# Mutating a nanobody against a predicted peroxiredoxin

A lysine projects from a helix of our target, a predicted peroxiredoxin from Hyphomicrobiales, bringing a positive charge to a site that also includes strands and loops. The binder is a 125-residue nanobody. Every structure and binding effect described here comes from computation, not from a bench experiment.

The target, possibly one domain of the protein: MHFAISATYGPTDPTRAMLPFIFATSAVQSGDSVTLMLFADAVFTAIEGVGAKLVPVGPPNRYEEIAAHPNVTLMVCKPCVEARGLAASALDKRVKLAGMNEFHAAAKQPDSRVVNF

The starting nanobody: QVQLQESGGGLVQAGGSLRLSCAASGHVPALNKVGWFRQAPGKEREFVGAINLDSGSTSYADSVKDRFTISRDNAKNTVYLEMNNLKPEDTAVYYCAAGRDYDKDLSDEENVDYWGQGTQVTVSS

In silico complex, binder last:
């Protein structure tokens, strides 16, 4: 099964920022594949060195595990990155720069489920 | 990171065919596009063609249109360049190139995030 996960919370809310990564962990441990799209302020989590340093209240930090996982496509919304003044060179090198069409294509796969955070 | 390894180069007579392979390893999910450039002796490196890994759409330089075809095997993380009706002017080092940005056209080599080492293709008359 494939999960298309959207995320909108960034590092100013580290618990909510981490929840999509926690869901992705459960998915890949069950043998599923994941597309995780970071929209809006969630793009800040993908700045090099930032996601791994989040301190959520309750859940563990799963950023590195998910960003490196071969069955996870970690997308960042390029228009969101540009609107926030971030250079692509400042982002984790493991991310794919993408737009809504790329997320829509992932969500549309025959065996896909959509989860929004 | 991502590593790209070309194979399949060699010597071929004019009018012949050759298939190049580009095998990607490392963090392959980050790639949006894979393509090919070539550099003939004494010339600047030029775009040959590319495939968008999300849509499957292909694009080609005018000089190779209708003779070259790009395809992929997602199970092997490999992109192919099928070259038909080869001409002496196709003699070059062929480089695999990849990008991770959906909004950047690989035809501009400044948009390439990863390069292969190159493979020689020689077309004899």
């Amino acid at each position: 099964m494939h999960f298309a996960i959207s995320a909108t919370y960034g590092p100013t809310d580290p618990t909510r920022a981490m929840l999509p990564f926690i869901f992705a962990t459960s998915a890949v441990q069950s043998g599923d594949s994941v597309t995780l799209m970071l929209f809006a302020d969630a793009v800040f989590t993908a700045i090099e060195g930032v996601g791994a340093k989040l301190v959520p209240v309750g859940p563990p930090n799963r950023y590195e595990e998910i960003a490196a996982h071969p069955n996870v496509t970690l997308m960042v919304c390029k228009p969101c990155v540009e609107a926030r003044g971030l250079a692509a060179s400042a982002l984790d090198k493991r991310v794919k720069l993408a737009g809504m069409n790329e997320f829509h294509a992932a969500a549309k796969q025959p065996d896909s489920r959509v989860v929004n955070f | 990171q991502v590593q790209l390894q070309e194979s399949g180069g060699g010597l071929v007579q004019a009018g012949g065919s050759l298939r190049l392979s580009c095998a990607a390893s490392g963090h392959v999910p980050a790639l949006n596009k894979v393509g090919w450039f070539r550099q003939a002796p004494g010339k600047e490196r030029e775009f040959v063609g590319a495939i968008n890994l999300d849509s499957g759409s292909t694009s080609y330089a005018d000089s190779v249109k209708d003779r070259f075809t790009i395809s992929r095997d997602n199970a092997k993380n490999t992109v192919y360049l099928e070259m038909n009706n080869l001409k002496p002017e196709d003699t070059a080092v062929y480089y695999c190139a990849a990008g991770r940005d959906y909004d950047k056209d690989l035809s501009d080599e400044e948009n390439v995030d990863y390069w292969g080492q190159g493979t020689q293709v020689t077309v004899s008359s």

Numbering runs sequentially along each chain, without an antibody scheme. The nanobody's three binding loops are CDR1, CDR2 and CDR3. Each variant is built from and compared with the template, the best design so far.

1. For predicted binding, is D103F an upgrade or a downgrade? A downgrade. In CDR3, Asp103 forms a salt bridge with that helical lysine, the target's Lys78. Phenylalanine cannot pair with a charge, which may be the cost in this setting, but the variant has no reliable modelled pose to check.

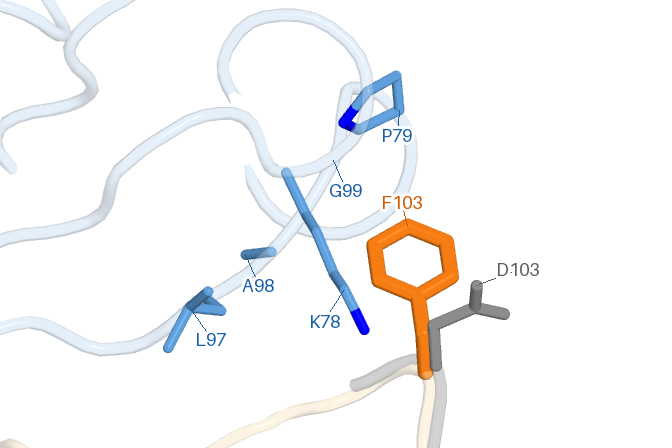
D103F near the target's Lys78 and Pro79, with the old side chain gray, the new one orange and target residues blue. Dashes in these pictures mark polar contacts in a single prediction; the description keeps to bonds found in a majority of the models.

2. Would D54S/Y102L/K104R disrupt binding? Yes, severely, according to the prediction. CDR2's Asp54 pairs with the target's Lys96, while CDR3's Tyr102 lies against Lys78, Leu97, Ala98, Gly99 and Glu102. The variant removes both an acid and a ring, and keeps a positive charge at 104 near the target's Lys78. With no dependable pose, the blame cannot be divided.

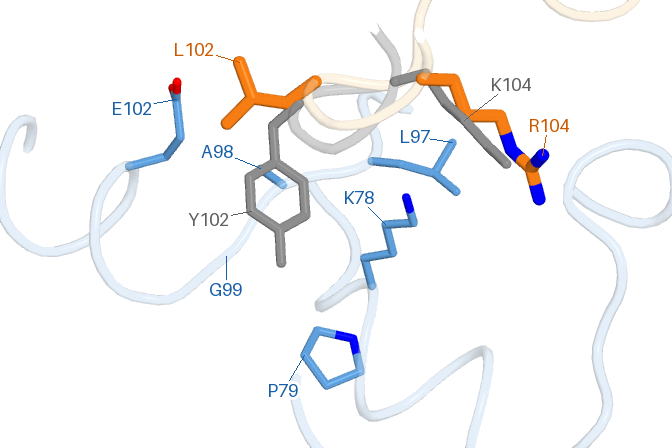
Y102L and K104R near the target's Lys78, Ala98 and Glu102.

3. Does R100D compromise predicted binding relative to the template? Yes, badly. CDR3's Arg100 hydrogen-bonds to the backbone of the target's Asp92 and Val95 and rests against Lys93 and Leu97. The new contacts are uncertain, but aspartate is short and cannot donate hydrogen bonds to backbone carbonyls, a likely reason for the loss.

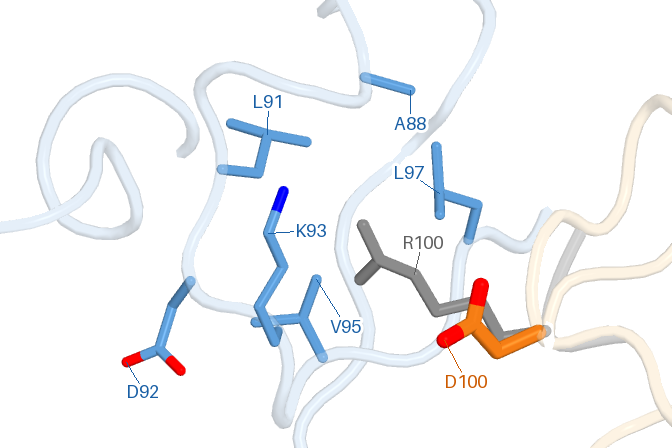
R100D laid onto the template's pose, near the target's Asp92, Lys93 and Val95.

4. What happens to predicted affinity with A30D/N32Y? It falls sharply. In CDR1, Ala30 sits against the target's Arg94, and Asn32 only grazes Lys96. Both replacements are larger and might crowd the loop, though no trustworthy pose emerges to show it.

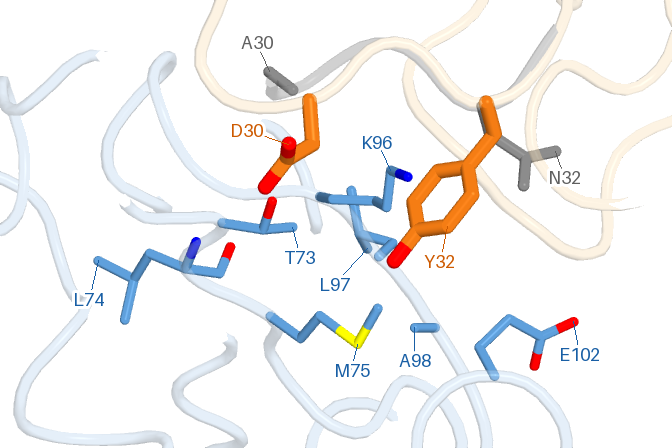
A30D and N32Y laid onto the template's pose, near the target's Met75, Lys96 and Leu97.

5. Would P29E/D101E be a step backward? Yes, modelled binding worsens. CDR1's Pro29 touches the target's Pro70, Val72 and Thr73, and CDR3's Asp101 forms a salt bridge with Lys78. One mutation adds a charge and the other lengthens an acid. Either could be responsible, and the pose is too uncertain to say.

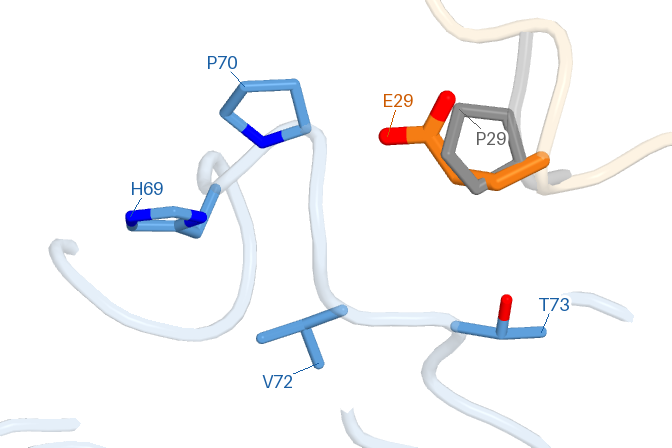
P29E near the target's Pro70, Val72 and Thr73.

6. True or false: P29N strengthens predicted binding? True. Where proline only made surface contact, Asn29 hydrogen-bonds to the backbone of the target's Pro70 and Val72. A small amide seems to suit this spot, where a loop enters a strand. That apparently outweighs losing the nanobody's His27 hydrogen bond to Arg94 and its Tyr102 contact with Leu97. This variant becomes the template.

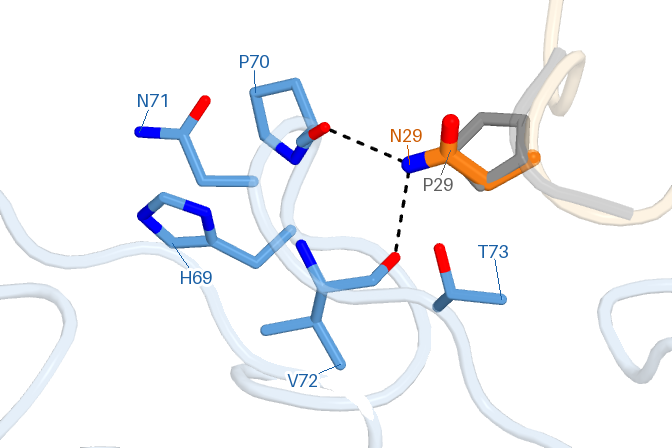
P29N near the target's Pro70, Asn71 and Val72.

7. Is D54G/D101I a computed upgrade or downgrade? A downgrade. The nanobody's Asp54 and Asp101 pair with the target's Lys96 and Lys78, respectively. Neither glycine nor isoleucine can make a salt bridge, a plausible explanation, although the variant cannot be placed with confidence.

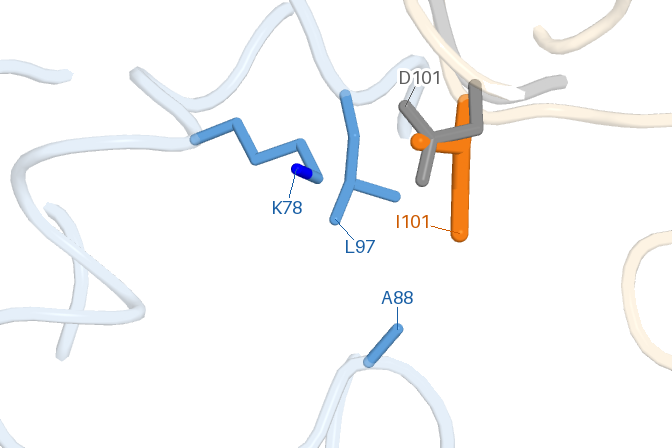
D101I near the target's Lys78, Ala88 and Leu97.

8. Would A30I disrupt binding? Yes, the model expects it to. The nanobody's Ala30 presents just a methyl group to the target's Arg94. Branched isoleucine may be too bulky here, but without a settled pose that remains an inference.

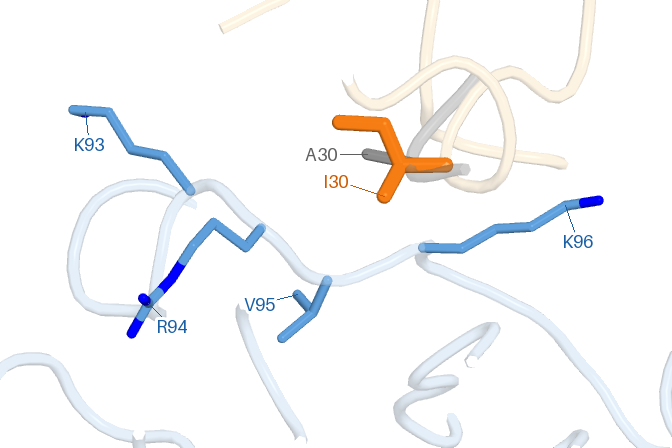
A30I near the target's Lys93, Arg94 and Val95.

9. Does A30D/R100A/D103F compromise predicted binding? Yes, heavily. It changes the nanobody's small contact with Arg94, removes the arginine that reaches the target backbone around Asp92 and Val95, and gives up a salt bridge to Lys78. No credible pose results. The earlier loss with R100D makes the missing arginine a suspect, though it is not isolated here.

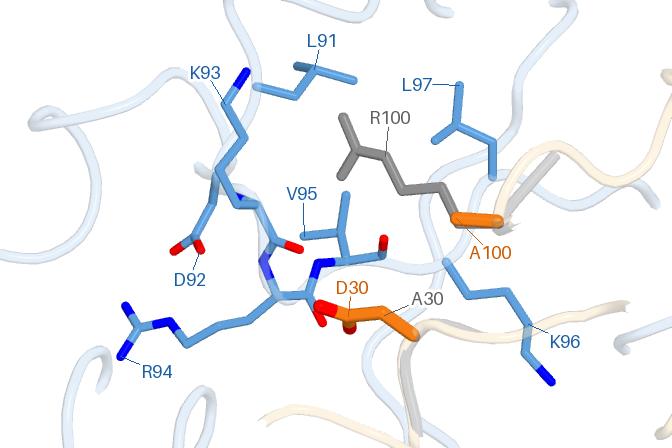
R100A and A30D laid onto the template's pose, near the target's Asp92, Arg94 and Val95.

10. How does predicted affinity respond to N32S? It holds steady. The nanobody's Asn32 skims the target's Lys96, and serine brushes Lys96 and Leu97 just as lightly. Asp54 gains a contact with the target's Glu102, to no evident benefit. The amide seems dispensable, and the template stays.

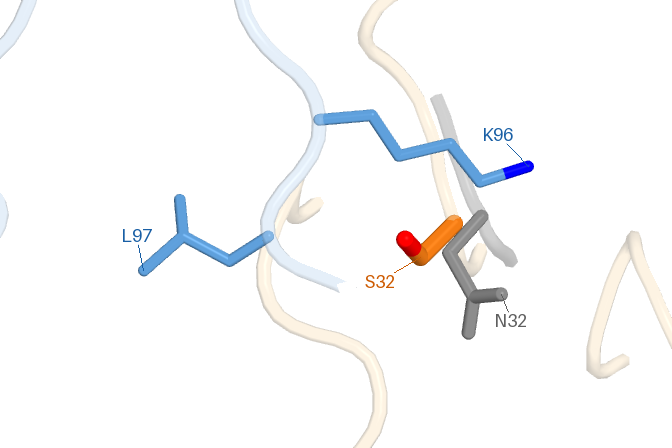
N32S near the target's Lys96 and Leu97.

11. Would A30S/N32S/D54S be a step backward? Yes, predicted binding worsens. Ser30 still meets the target's Arg94 and Ser32 remains peripheral, but Ser54 loses the Lys96 salt bridge and merely grazes Ala105. The nanobody's Arg100 also drops a hydrogen bond to Ala88. Since N32S alone is neutral, the lost bridge is a likely cause, though A30S may contribute.

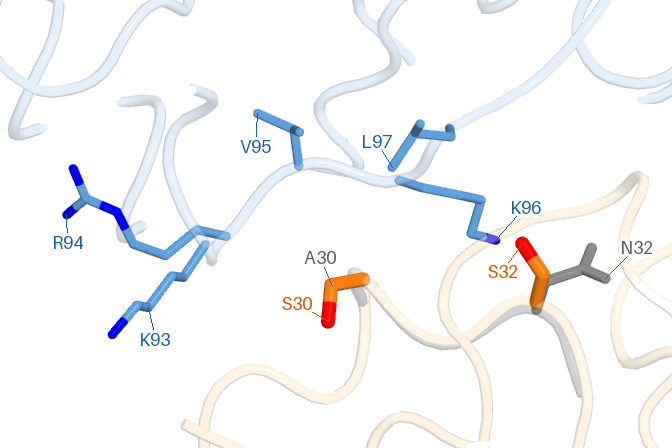
A30S and N32S near the target's Arg94, Lys96 and Leu97.

12. True or false: N29G/D54V/D103Y strengthens binding? False; modelled binding gets much weaker. The nanobody gives up the amide that bonds to Pro70 and Val72, along with acids that pair with Lys96 and Lys78. Those losses may add up, but no convincing pose shows what replaces them.

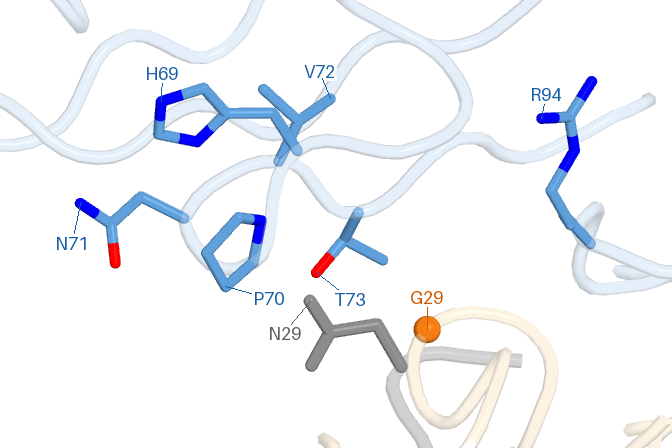
N29G near the target's Pro70, Val72 and Thr73.

13. For predicted binding, is Y102F an upgrade or a downgrade? Neither; a sideways move. The nanobody's Phe102 keeps tyrosine's contacts with the target's Lys78, Ala98, Gly99 and Glu102, plus the main-chain hydrogen bond with Leu97. The hydroxyl apparently adds little, and the template is unchanged.

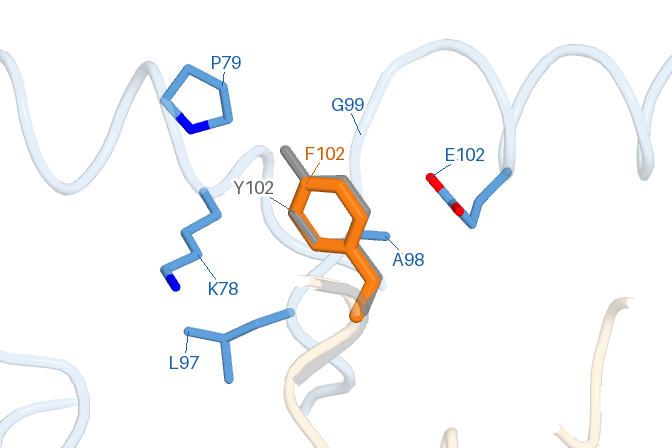
Y102F near the target's Lys78, Ala98, Gly99 and Glu102.

14. Would Y102T/D103F disrupt binding? No, it is predicted to enhance it. The nanobody's Thr102 keeps the main-chain bond with Leu97 and hydrogen-bonds to the target's Glu102, but no longer touches Lys78 or Gly99. Phe103 trades aspartate's salt bridge for contact with Lys78, Pro79, Ala98 and Gly99, much of tyrosine's former patch. D103F alone hurt the starting design, so the smaller threonine may make room for the ring, although Asn29 is also present now. Both mutations enter the template.

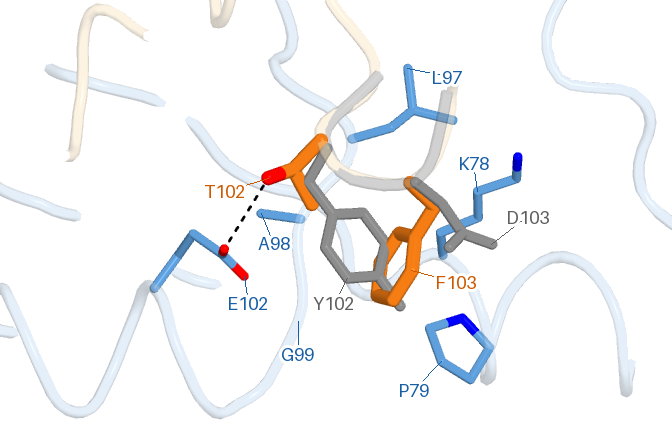
Y102T and D103F near the target's Lys78, Pro79, Gly99 and Glu102.

15. Does R100K compromise predicted binding? Yes, drastically. The nanobody's Lys100 keeps its main-chain bond with Leu97 and a hydrogen bond to the Lys93 backbone, but loses arginine's bonds to Asp92 and Val95 and its packing against Lys93 and Leu97. Ala30 also loses touch with the target's Arg94. The charge is unchanged, so arginine's broad, flat guanidinium group is probably what matters.

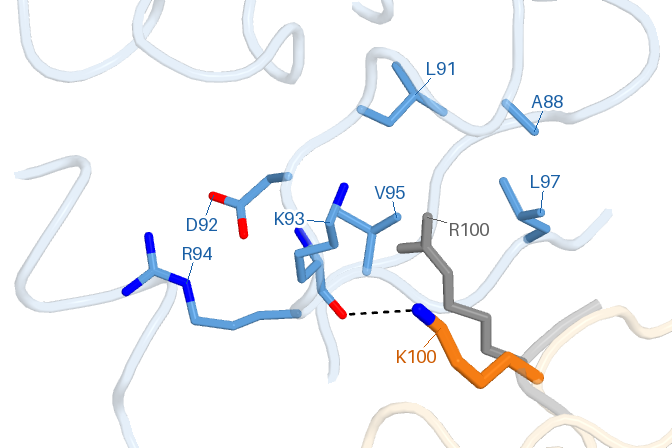
R100K near the target's Asp92, Lys93, Val95 and Leu97.

16. Which way does predicted affinity move with D54Y/D101E/Y114F? It falls steeply. The mutations remove the acid facing the target's Lys96, lengthen the one facing Lys78, and alter CDR3's Tyr114, which hardly reaches Lys93. The changed acids are the likelier culprits, but the pose is too doubtful to confirm it.

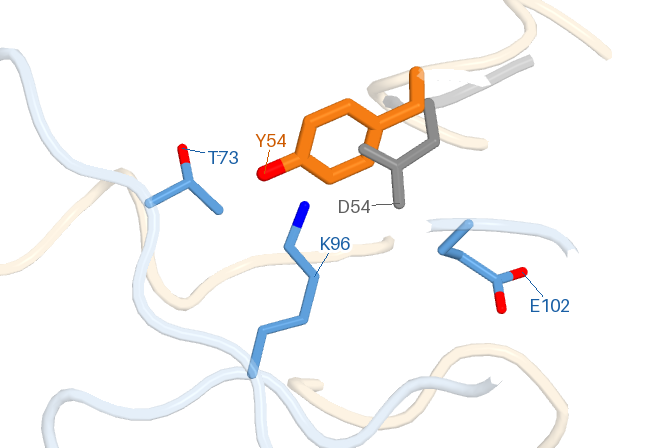
D54Y laid onto the template's pose, near the target's Thr73, Lys96 and Glu102.

17. Would N32A/D54E/K104E be a step backward? No, a predicted step forward. Ala32 touches the target's Lys96, as asparagine does in the template. Glu54 keeps the Lys96 salt bridge and adds packing against Lys96 and Glu102. At 104, a lysine near the like-charged Lys78 becomes a glutamate that pairs with it. The nanobody's Thr102 loses its hydrogen bond to Glu102 but gains one to the Leu97 backbone, plus contact with Lys96. The charge reversal is an appealing explanation, though no variant isolates it. All three mutations are kept.

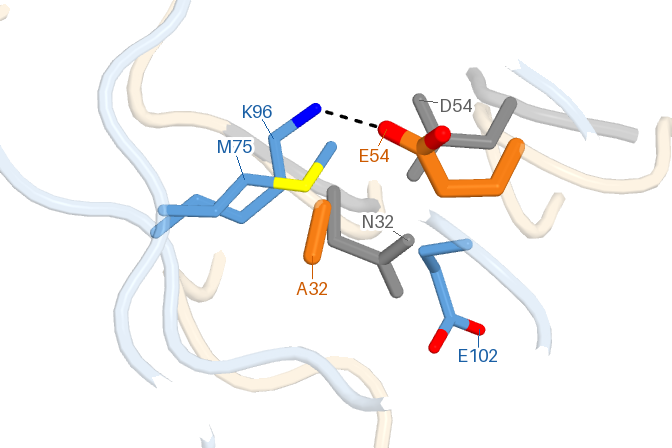
D54E and N32A near the target's Met75, Lys96 and Glu102.

The best design overall carries P29N/N32A/D54E/Y102T/D103F/K104E. It is predicted to bind far better than the starting nanobody, with a confidently modelled interface.

Its sequence: QVQLQESGGGLVQAGGSLRLSCAASGHVNALAKVGWFRQAPGKEREFVGAINLESGSTSYADSVKDRFTISRDNAKNTVYLEMNNLKPEDTAVYYCAAGRDTFEDLSDEENVDYWGQGTQVTVSS

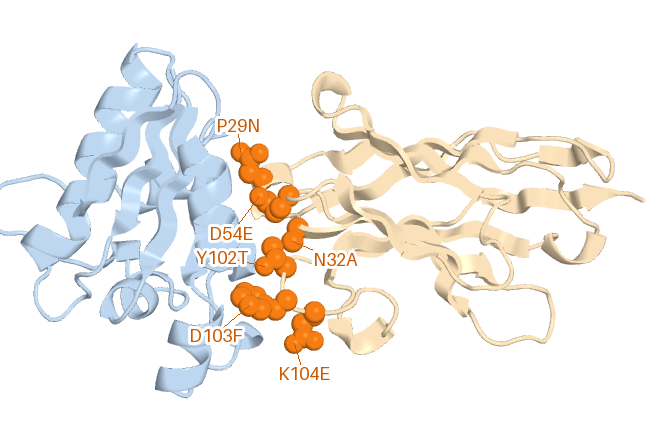
The final complex, with the target pale blue, the nanobody pale orange and side chains that differ from the start as orange spheres.

So what does this target want? The predictions favor a binder that hydrogen-bonds to its exposed backbone. Arginine at nanobody position 100 reaches the target's Asp92 and Val95, asparagine at 29 reaches Pro70 and Val72, and the main chain at 100 and 102 pairs with Leu97.

They also favor acids facing the target's lysines: one at 54 for Lys96, and aspartate at 101 and glutamate at 104 for Lys78. A phenylalanine at 103 covers the patch around Pro79, Ala98 and Gly99, with a small threonine beside it at 102. Alanine suits position 30, and a small residue is enough at 32.

The models argue against replacing Arg100, even with lysine, adding bulk at 30, or introducing the ring at 103 while tyrosine still occupies 102. Removing the acid at 54 or changing Asp101 also looks risky, though those mutations are only ever tested alongside others.